Interviewer: The target is a COG3650 family protein from Novosphingobium.

Target sequence: MPGDAADHRPWNGITAQETVHFMGTEPFWNGTVGPRGLTYATPGDEKGETAPVTRFAGRGGVSFSGVLSDKPTTLVVTPGECSDGMSDARYPFIVTLRIGETTLKGCGWTDREPRSRTGG

Starting nanobody, numbered sequentially along its chain: QVQLQESGGGLVQPGGSLRLSCTASESILSIGLMGWYRQISGKERELVARIHLWIPLTDYSDSVKGRFTITRDNTKNTVYLQMNSLKRGDTAVYYCNAVMKRDGVKYDIWGQGTQVTVSS

Co-folded model of the target and the binder:
């Protein structure tokens, strides 16, 4: 039986009003994206850089497009179990951030879909 | 190689407070996680609190939540554990831990441990 994955409705796992928190560990980077824009930060620049974005909800996730440091920037968020590779935390989203020609992969979560810790 | 120097343990009465310090031999901005584990006599080492140094996230064990606070001072390469409302059950050796990632390989670094004793 073909699943409802052929449904043409946009994926609704993250609403336009929600903030997605994201991060990666090789190299270390983090940020948020939501109604107030996308913030990209690093340990050496903790306040980071914030830019407005346009949100697009596809069938398998959401993307956010804008400009950081005069470079085209896109963040793609898809559902999937994600590990930071450093702790026992698990994250409900996989993220890919492209800034110009640089591509960074990491994990994401929201208040409705938080990260979890399964052991010690 | 990174070394961790702990201090601040001691003897305190129930209801009292102590502040533990853990100083790293290099910038904590290059370390991914720092935190505190404890070993209660006769038990396995357990997480107390940790701070993610690349994102603004902290984790606490349920047994210390609301009583203990982990913080960092990047200029001193130091992480602190403020322990308030101490109970006899908090008596343990407290170990500083750092988790690093170098060339894709994860490393755990441990301090020597500092005794905290809660007794009247």
């Amino acid at each position: 039986m073909p699943g409802d994955a052929a449904d043409h409705r946009p994926w609704n796992g993250i609403t336009a009003q929600e903030t997605v928190h994201f991060m990666g560990t090789e190299p270390f980077w983090n940020g948020t994206v939501g109604p107030r824009g996308l913030t990209y930060a690093t340990p050496g620049d903790e306040k980071g850089e914030t830019a407005p974005v346009t949100r697009f909800a596809g069938r398998g996730g959401v993307s956010f497009s804008g400009v950081l440091s005069d470079k085209p920037t896109t963040l793609v968020v898809t559902p999937g179990e994600c590990s930071d590779g450093m702790s026992d935390a698990r994250y409900p989203f996989i993220v890919t951030l492209r800034i110009g020609e640089t591509t960074l992969k990491g994990c994401g979560w929201t208040d409705r879909e938080p990260r979890s810790r399964t052991g010690g | 190689q990174v070394q961790l120097q702990e201090s601040g343990g001691g003897l305190v009465q129930p209801g009292g407070s102590l502040r533990l310090s853990c100083t790293a031999s290099e910038s904590i901005l290059s370390i991914g996680l720092m935190g505190w584990y404890r070993q209660i006599s006769g038990k396995e080492r357990e997480l107390v609190a940790r701070i993610h140094l690349w994102i603004p996230l902290t984790d606490y064990s349920d047994s210390v939540k609301g009583r203990f606070t982990i913080t960092r001072d990047n200029t001193k390469n130091t992480v602190y554990l403020q322990m308030n409302s101490l109970k006899r059950g908090d008596t343990a050796v407290y170990y500083c831990n750092a988790v690093m990632k170098r060339d894709g390989v994860k490393y755990d670094i441990w301090g020597q441990g500092t005794q905290v004793t809660v007794s009247s």

Designer: All structures and changes in binding described here come from computation rather than measurement.

Interviewer: The first trial puts tyrosine in place of the binder's Lys101, which rests against the target's Met86 from CDR3. Is that variant a stronger or weaker binder?

Designer: Weaker, by prediction, so lysine stays. Tyrosine keeps the Met86 contact and adds a hydrogen bond to the backbone of the target's Gly85, so the contacts don't explain the loss.

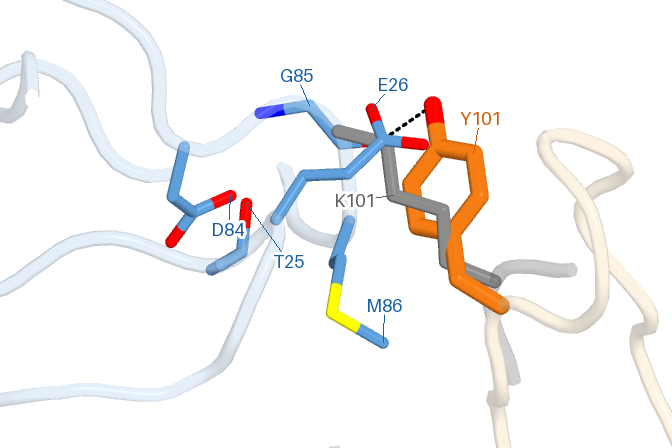
Tyrosine in place of Lys101 near the target's Gly85 and Met86, with the old side chain gray, the new one orange and target residues blue. Here and below, any dashes link polar atoms that lie close in one sampled model; the text counts only contacts that most of the models share.

Interviewer: Take tyrosine in place of Leu29, glutamate in place of Gly32, threonine in place of Leu33 and tyrosine in place of Arg50. The old residues respectively touch the target's Pro43, graze Phe28 and Met86, lie against Met86 and Ser87, and pair with Asp88. Would this disrupt binding?

Designer: Yes, severely, in the prediction, and the set is dropped. No reliable bound arrangement emerges, and the blame can't be assigned to one mutation.

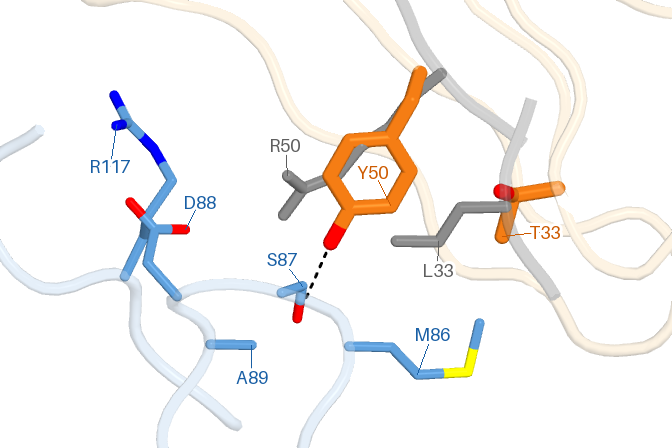
Tyrosine in place of Arg50 and threonine in place of Leu33, with the target's Met86, Ser87, Asp88 and Arg117.

Interviewer: In CDR2, His52 only brushes the target's Asp84, Ser87, Tyr91 and Arg115. Might tyrosine in its place make a weaker binder?

Designer: A stronger one, in fact, as modelled, and it becomes the running best. Tyrosine lies against the target's Ser87 and Arg115 and hydrogen-bonds to both, probably because it reaches farther than histidine. The binder's Trp54 also leaves the target's Asp84 and gains a hydrogen bond to the Gly24 backbone.

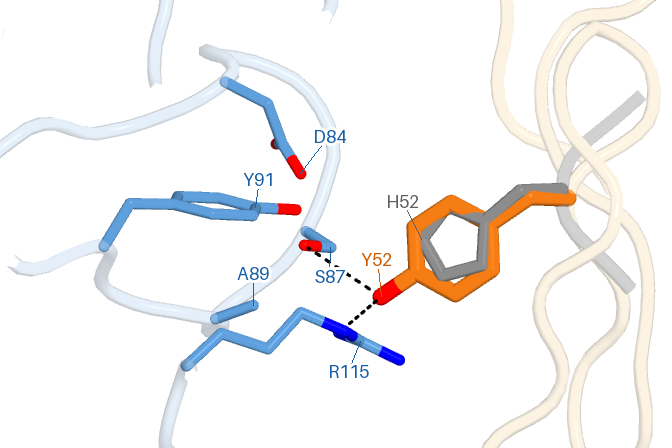
Tyrosine in place of His52, with the target's Asp84, Ser87, Tyr91 and Arg115.

Interviewer: Ile55 sits against the target's Met23, Asn30 and Trp109. Is leucine in its place stronger or weaker than the running best?

Designer: Predicted stronger, so it is carried forward. Leucine keeps Met23 and Asn30 but lets go of Trp109, while the binder's Trp54 now meets the target's Trp29 and hydrogen-bonds to its backbone. Moving the side chain's branch outward may ease the loop's fit.

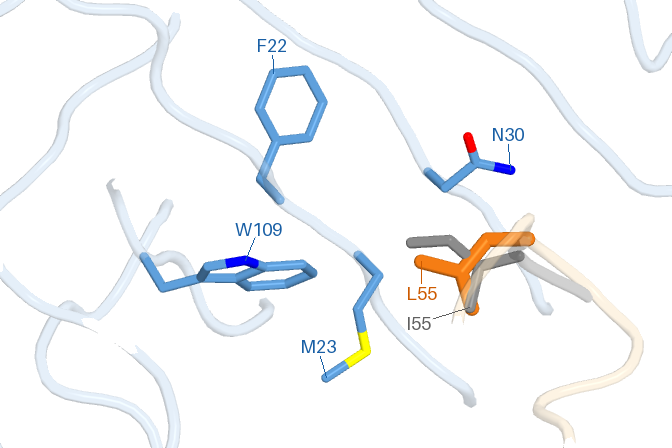
Leucine in place of Ile55, with the target's Met23, Asn30 and Trp109.

Interviewer: Would alanine in place of that Leu55, which touches the target's Met23 and Asn30, disrupt binding?

Designer: No, predicted binding looks undisturbed, though leucine stays. Alanine holds only Asn30, and the binder's Trp54 trades the target's Trp29 for Asp84. Apparently neither bulk here nor the Trp29 contact is essential.

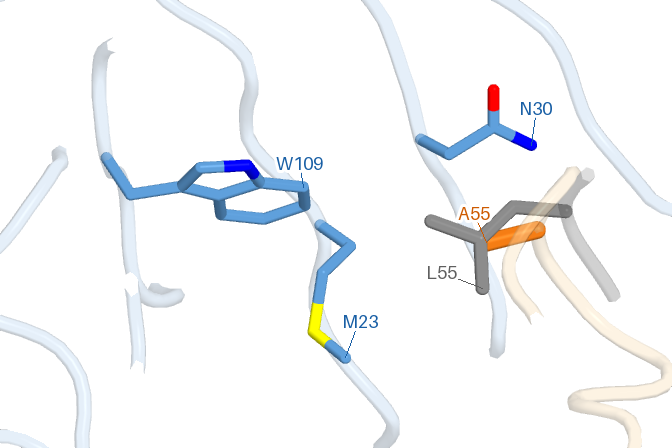
Alanine in place of Leu55, with the target's Met23, Asn30 and Trp109.

Interviewer: Consider tyrosine in place of Leu33, histidine in place of Arg50, glycine in place of Tyr52 and tyrosine in place of Thr58. Leu33 meets the target's Met86 and Ser87, Arg50 pairs with Asp88, Tyr52 bonds to Ser87 and Arg115, and Thr58 grazes Arg115. Does this weaken the binder?

Designer: Yes, the computed loss is large, and none is kept. Tyr33 adds hydrogen bonds to the target's Asp84 and Ser87, but the other new residues make no lasting contact, and the binder's Trp54 loses the target's Gly24 and Met86. Removing Tyr52 is a plausible cause, though it isn't isolated.

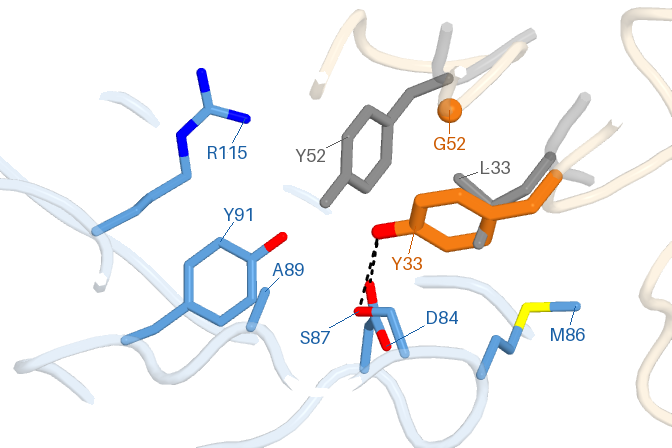
Tyrosine in place of Leu33 and glycine in place of Tyr52, with the target's Asp84, Met86, Ser87 and Arg115.

Interviewer: Arg50 forms a salt bridge with the target's Asp88 but also lies near the positive Arg117. Is serine alone in its place stronger or weaker?

Designer: Neither; it is modelled about on par, and arginine remains. Serine hydrogen-bonds to Arg117, which also gains a salt bridge with the binder's Asp59. Those gains and the relief of repulsion may offset losing Asp88.

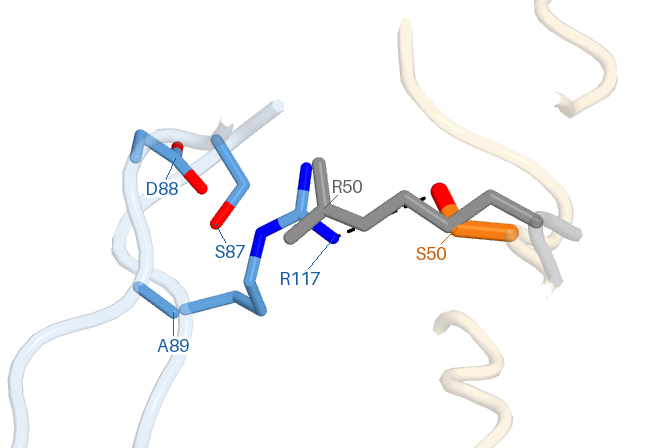
Serine in place of Arg50, with the target's Asp88 and Arg117.

Interviewer: Trp54 nestles among the target's Met23, Thr25, Phe28, Trp29, Pro43 and Met86, bonding to the Gly24 and Trp29 backbones and, through its own backbone, to Asn30. Would tyrosine in its place disrupt binding?

Designer: Yes, predicted binding suffers, so tryptophan stays. Tyrosine keeps much of the packing and gains a hydrogen bond to Asp84, but loses Pro43 and the bonds to Gly24 and Trp29. The larger indole, with its NH donor, probably suits this pocket better.

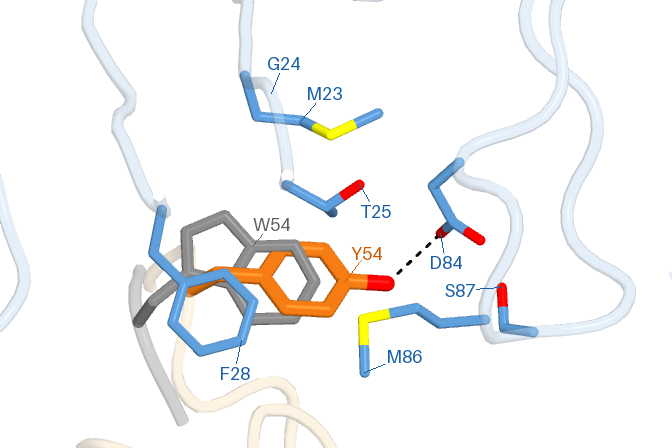
Tyrosine in place of Trp54, with the target's Met23, Gly24, Thr25, Phe28, Asp84 and Met86.

Interviewer: I wonder whether phenylalanine in place of Leu55, against the target's Met23 and Asn30, makes a weaker binder.

Designer: Yes, weaker by prediction, and it is dropped. The ring adds the target's Trp109, while the binder's Trp54 loses Trp29. Isoleucine also touched Trp109 and trailed leucine, whereas alanine did neither, so crowding on that side may be the trouble.

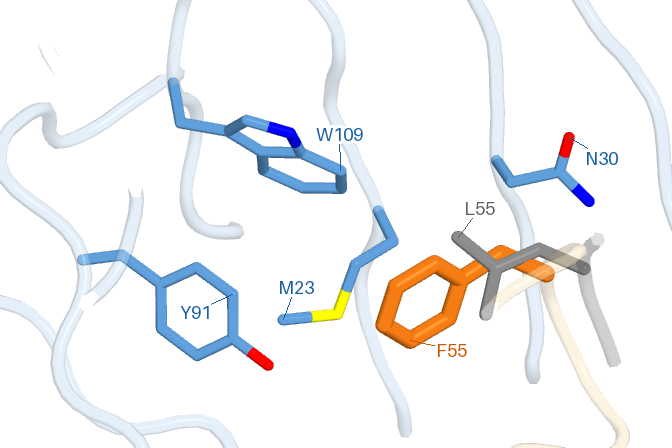
Phenylalanine in place of Leu55, with the target's Met23, Asn30 and Trp109.

Interviewer: Met100 in CDR3 just skims the target's Met86. Is tyrosine in its place stronger or weaker?

Designer: About level in the prediction, so it isn't adopted. Tyrosine is equally marginal to Met86, which suggests this side chain contributes little.

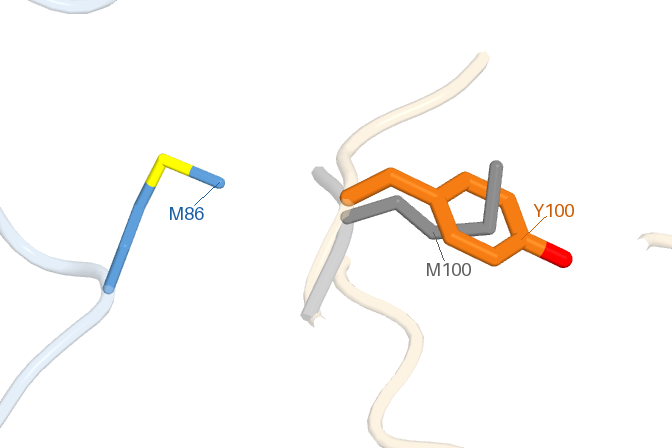
Tyrosine in place of Met100, with the target's Met86.

Interviewer: Now take arginine in place of Tyr52, alanine in place of Val99, leucine in place of Lys101 and glutamate in place of Asp108. Tyr52 bonds to the target's Ser87 and Arg115, Val99 meets Met86, Lys101 meets Glu26 and Met86, and Asp108 has no regular partner. Would these disrupt binding?

Designer: Yes, heavily, as computed, and the set is discarded. The binder shifts, and its Arg50 loses the target's Asp88. Arg52 sits near the target's Arg115, Ala99 hardly reaches Met86, and Leu101 adds Thr25. Charge repulsion and thinner packing are likely contributors, but can't be separated.

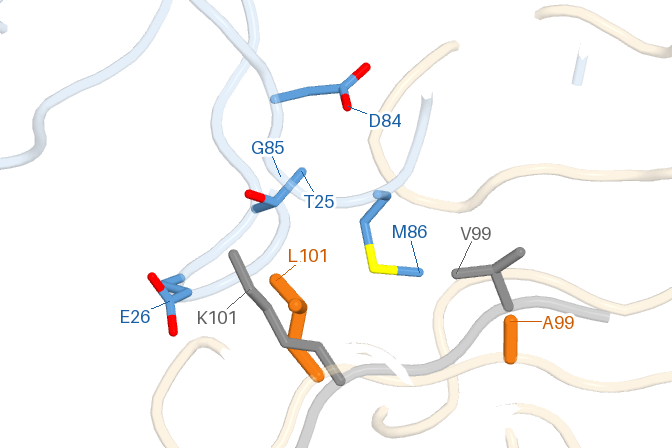
Leucine in place of Lys101 and alanine in place of Val99, with the target's Thr25, Glu26 and Met86.

Interviewer: What about asparagine in place of Pro56, lysine in place of Met100, leucine in place of Lys101 and arginine in place of Asp103? Pro56 and Asp103 have no persistent contact, Met100 skims the target's Met86, and Lys101 touches Glu26 and Met86. Is the binder weaker?

Designer: No, it is predicted stronger, and this becomes the running best. Leu101 keeps both contacts, Lys100 stays marginal and Asn56 makes none. The backbones of the binder's Arg103 and Gly104 now hydrogen-bond to the target's Glu26. A more positive CDR3 may suit that acidic residue, though no single mutation can take the credit.

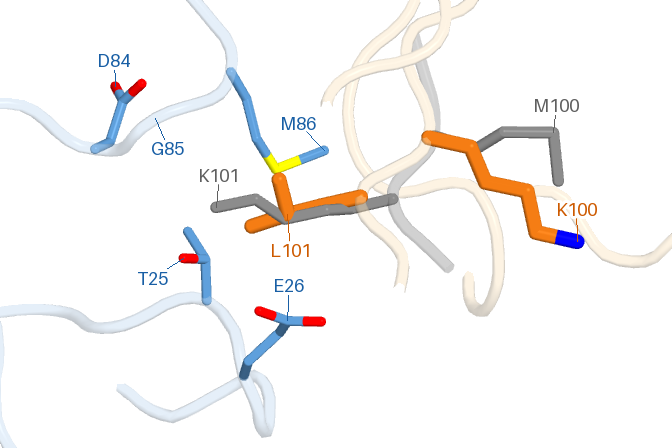
Leucine in place of Lys101 and lysine in place of Met100, with the target's Thr25, Glu26 and Met86.

Interviewer: Thr58 grazes the target's Arg115. Is tyrosine alone in its place stronger or weaker than the running best?

Designer: Neither, according to the prediction, and threonine stays. The ring also only grazes Arg115, so its extra size seems to go unused.

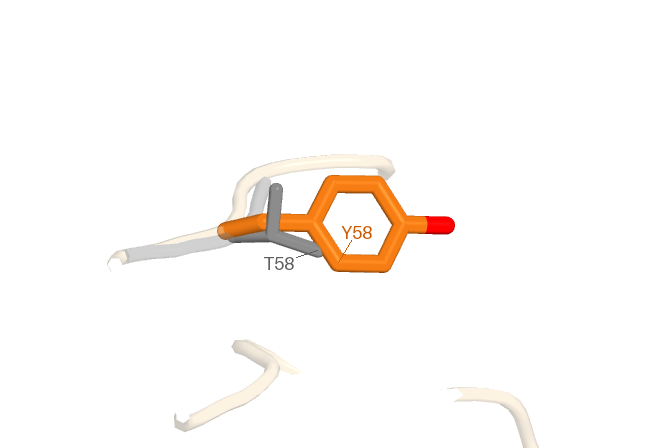
Tyrosine in place of Thr58, with no target residue close enough to be drawn.

Interviewer: Suppose we put phenylalanine in place of Gly32, phenylalanine in place of Arg50, leucine in place of Tyr52 and glycine in place of Asp59. Gly32 brushes the target's Phe28 and Met86, Arg50 pairs with Asp88, Tyr52 bonds to Ser87 and Arg115, and Asp59 pairs with Arg115. Would binding be disrupted?

Designer: Yes, predicted binding falls sharply, with no dependable placement on the target, so nothing is kept. Stripping so many polar partners from this charged patch could explain it, as could bulk at the binder's position 32.

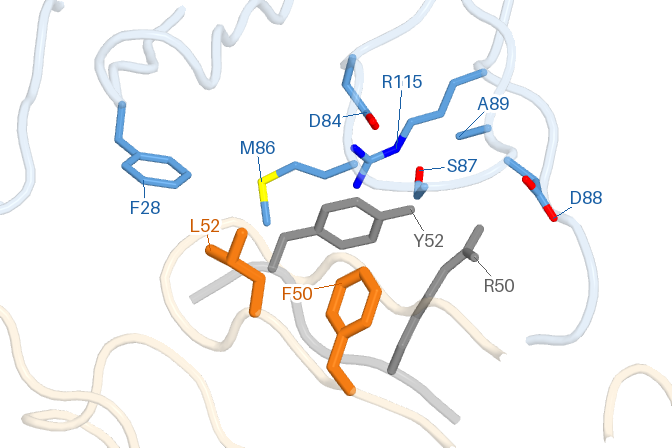
Leucine in place of Tyr52 and phenylalanine in place of Arg50, with the target's Ser87, Asp88 and Arg115.

Interviewer: Trp54 occupies the pocket around the target's Met23, Phe28 and Met86, hydrogen-bonding to Gly24, Trp29 and Asn30. Does isoleucine in its place weaken the binder?

Designer: Yes, it is modelled as weaker and is set aside. Isoleucine touches only the target's Phe28 and Pro43, with no hydrogen bonds, and the binder's Tyr52 trades its bond to Arg115 for one to Asp84. As with tyrosine, a smaller side chain seems unable to replace the indole.

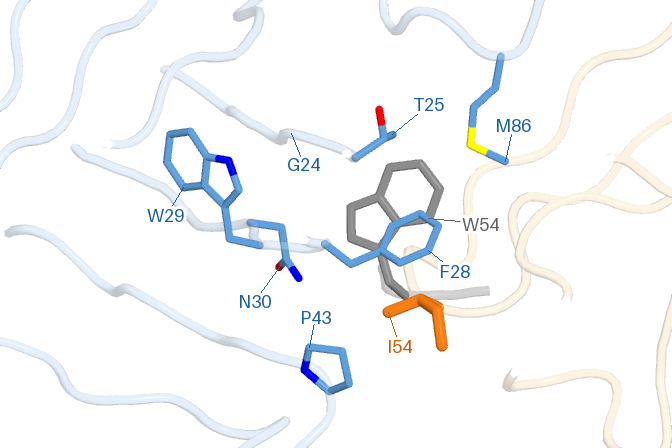
Isoleucine in place of Trp54, with the target's Gly24, Phe28, Trp29, Pro43 and Met86.

Interviewer: Leu101 lies against the target's Glu26 and Met86. Is glutamate in its place stronger or weaker?

Designer: Predicted weaker, so leucine remains. Glutamate keeps both contacts but brings a negative charge beside Glu26, which probably repels it. The binder's Leu33 also loses the target's Met86, and its Trp54 loses Trp29.

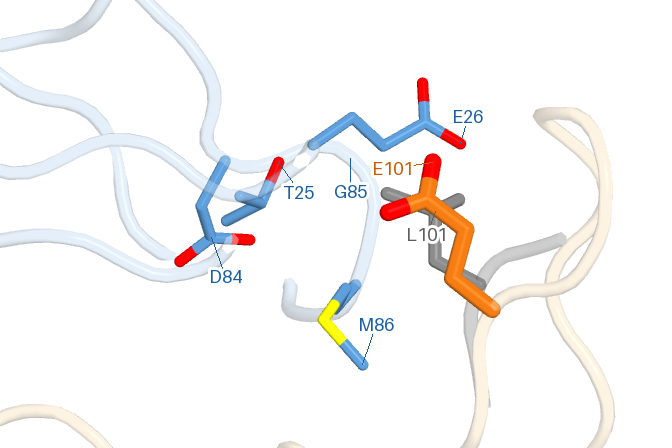
Glutamate in place of Leu101, with the target's Glu26 and Met86.

Interviewer: Take alanine in place of Leu29, phenylalanine in place of Leu55, valine in place of Leu57 and alanine in place of Gly104. Leu29 now skims the target's Phe28, Leu55 meets Met23 and Asn30, Leu57 meets Trp109 and Arg115, and Gly104's backbone bonds to Glu26. Would this disrupt binding?

Designer: No, computed binding is about unchanged, and the running best stands. Ala29 and Ala104 preserve the old contacts, while Phe55 reaches Trp109 and Val57 draws back from it and from Arg115. Phenylalanine alone was unfavorable, so the smaller valine may make room for it, though that isn't tested separately.

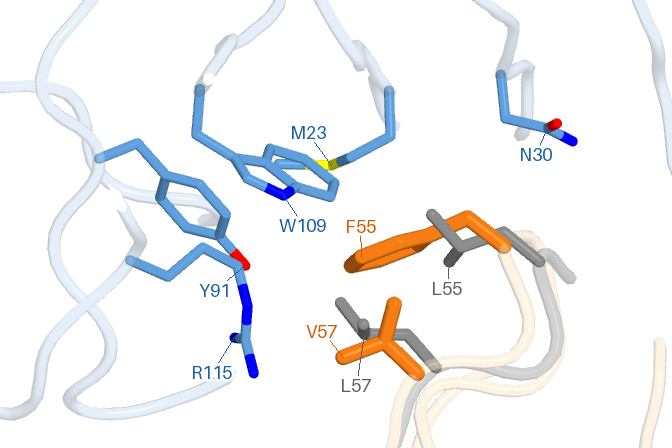
Phenylalanine in place of Leu55 and valine in place of Leu57, with the target's Met23, Asn30, Trp109 and Arg115.

Interviewer: Which design is best overall?

Designer: The one carrying Tyr52, Leu55, Asn56, Lys100, Leu101 and Arg103. It is predicted to bind far better than the start, with a confidently modelled interface.

Its sequence: QVQLQESGGGLVQPGGSLRLSCTASESILSIGLMGWYRQISGKERELVARIYLWLNLTDYSDSVKGRFTITRDNTKNTVYLQMNSLKRGDTAVYYCNAVKLRRGVKYDIWGQGTQVTVSS

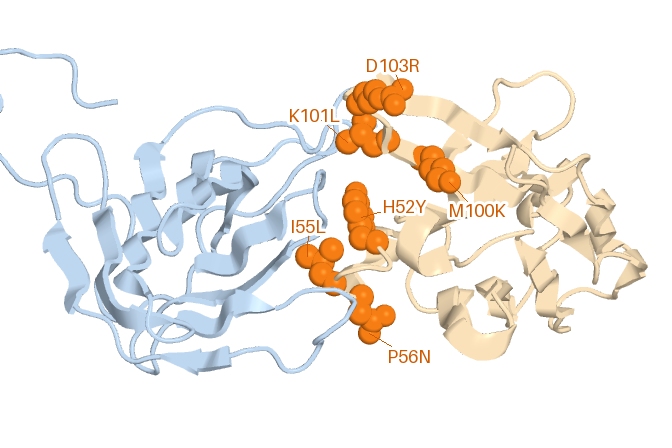
The whole final complex, with the target pale blue, the binder pale orange and the side chains that differ from the start as orange spheres.

Interviewer: What does this target want from a binder?

Designer: The predictions favor a CDR2 anchored by tryptophan at 54, filling the pocket around the target's Met23, Phe28 and Met86, and tyrosine at 52, bonding to the target's Ser87 and Arg115. Position 55 favors leucine or alanine over isoleucine or phenylalanine.

In the best model, the binder's Leu33, Val99, Leu101 and Lys106 surround the target's Met86, its CDR3 backbone bonds to the target's Glu26, and its Asp59 pairs with the target's Arg115. Position 50 accepts arginine or serine, while tyrosine at 58 or 100 adds nothing evident.

The predictions argue against shrinking Trp54, placing glutamate or tyrosine at 101, and replacing several of the binder's residues facing the target's Met86 to Asp88 loop together with Arg50 or Tyr52.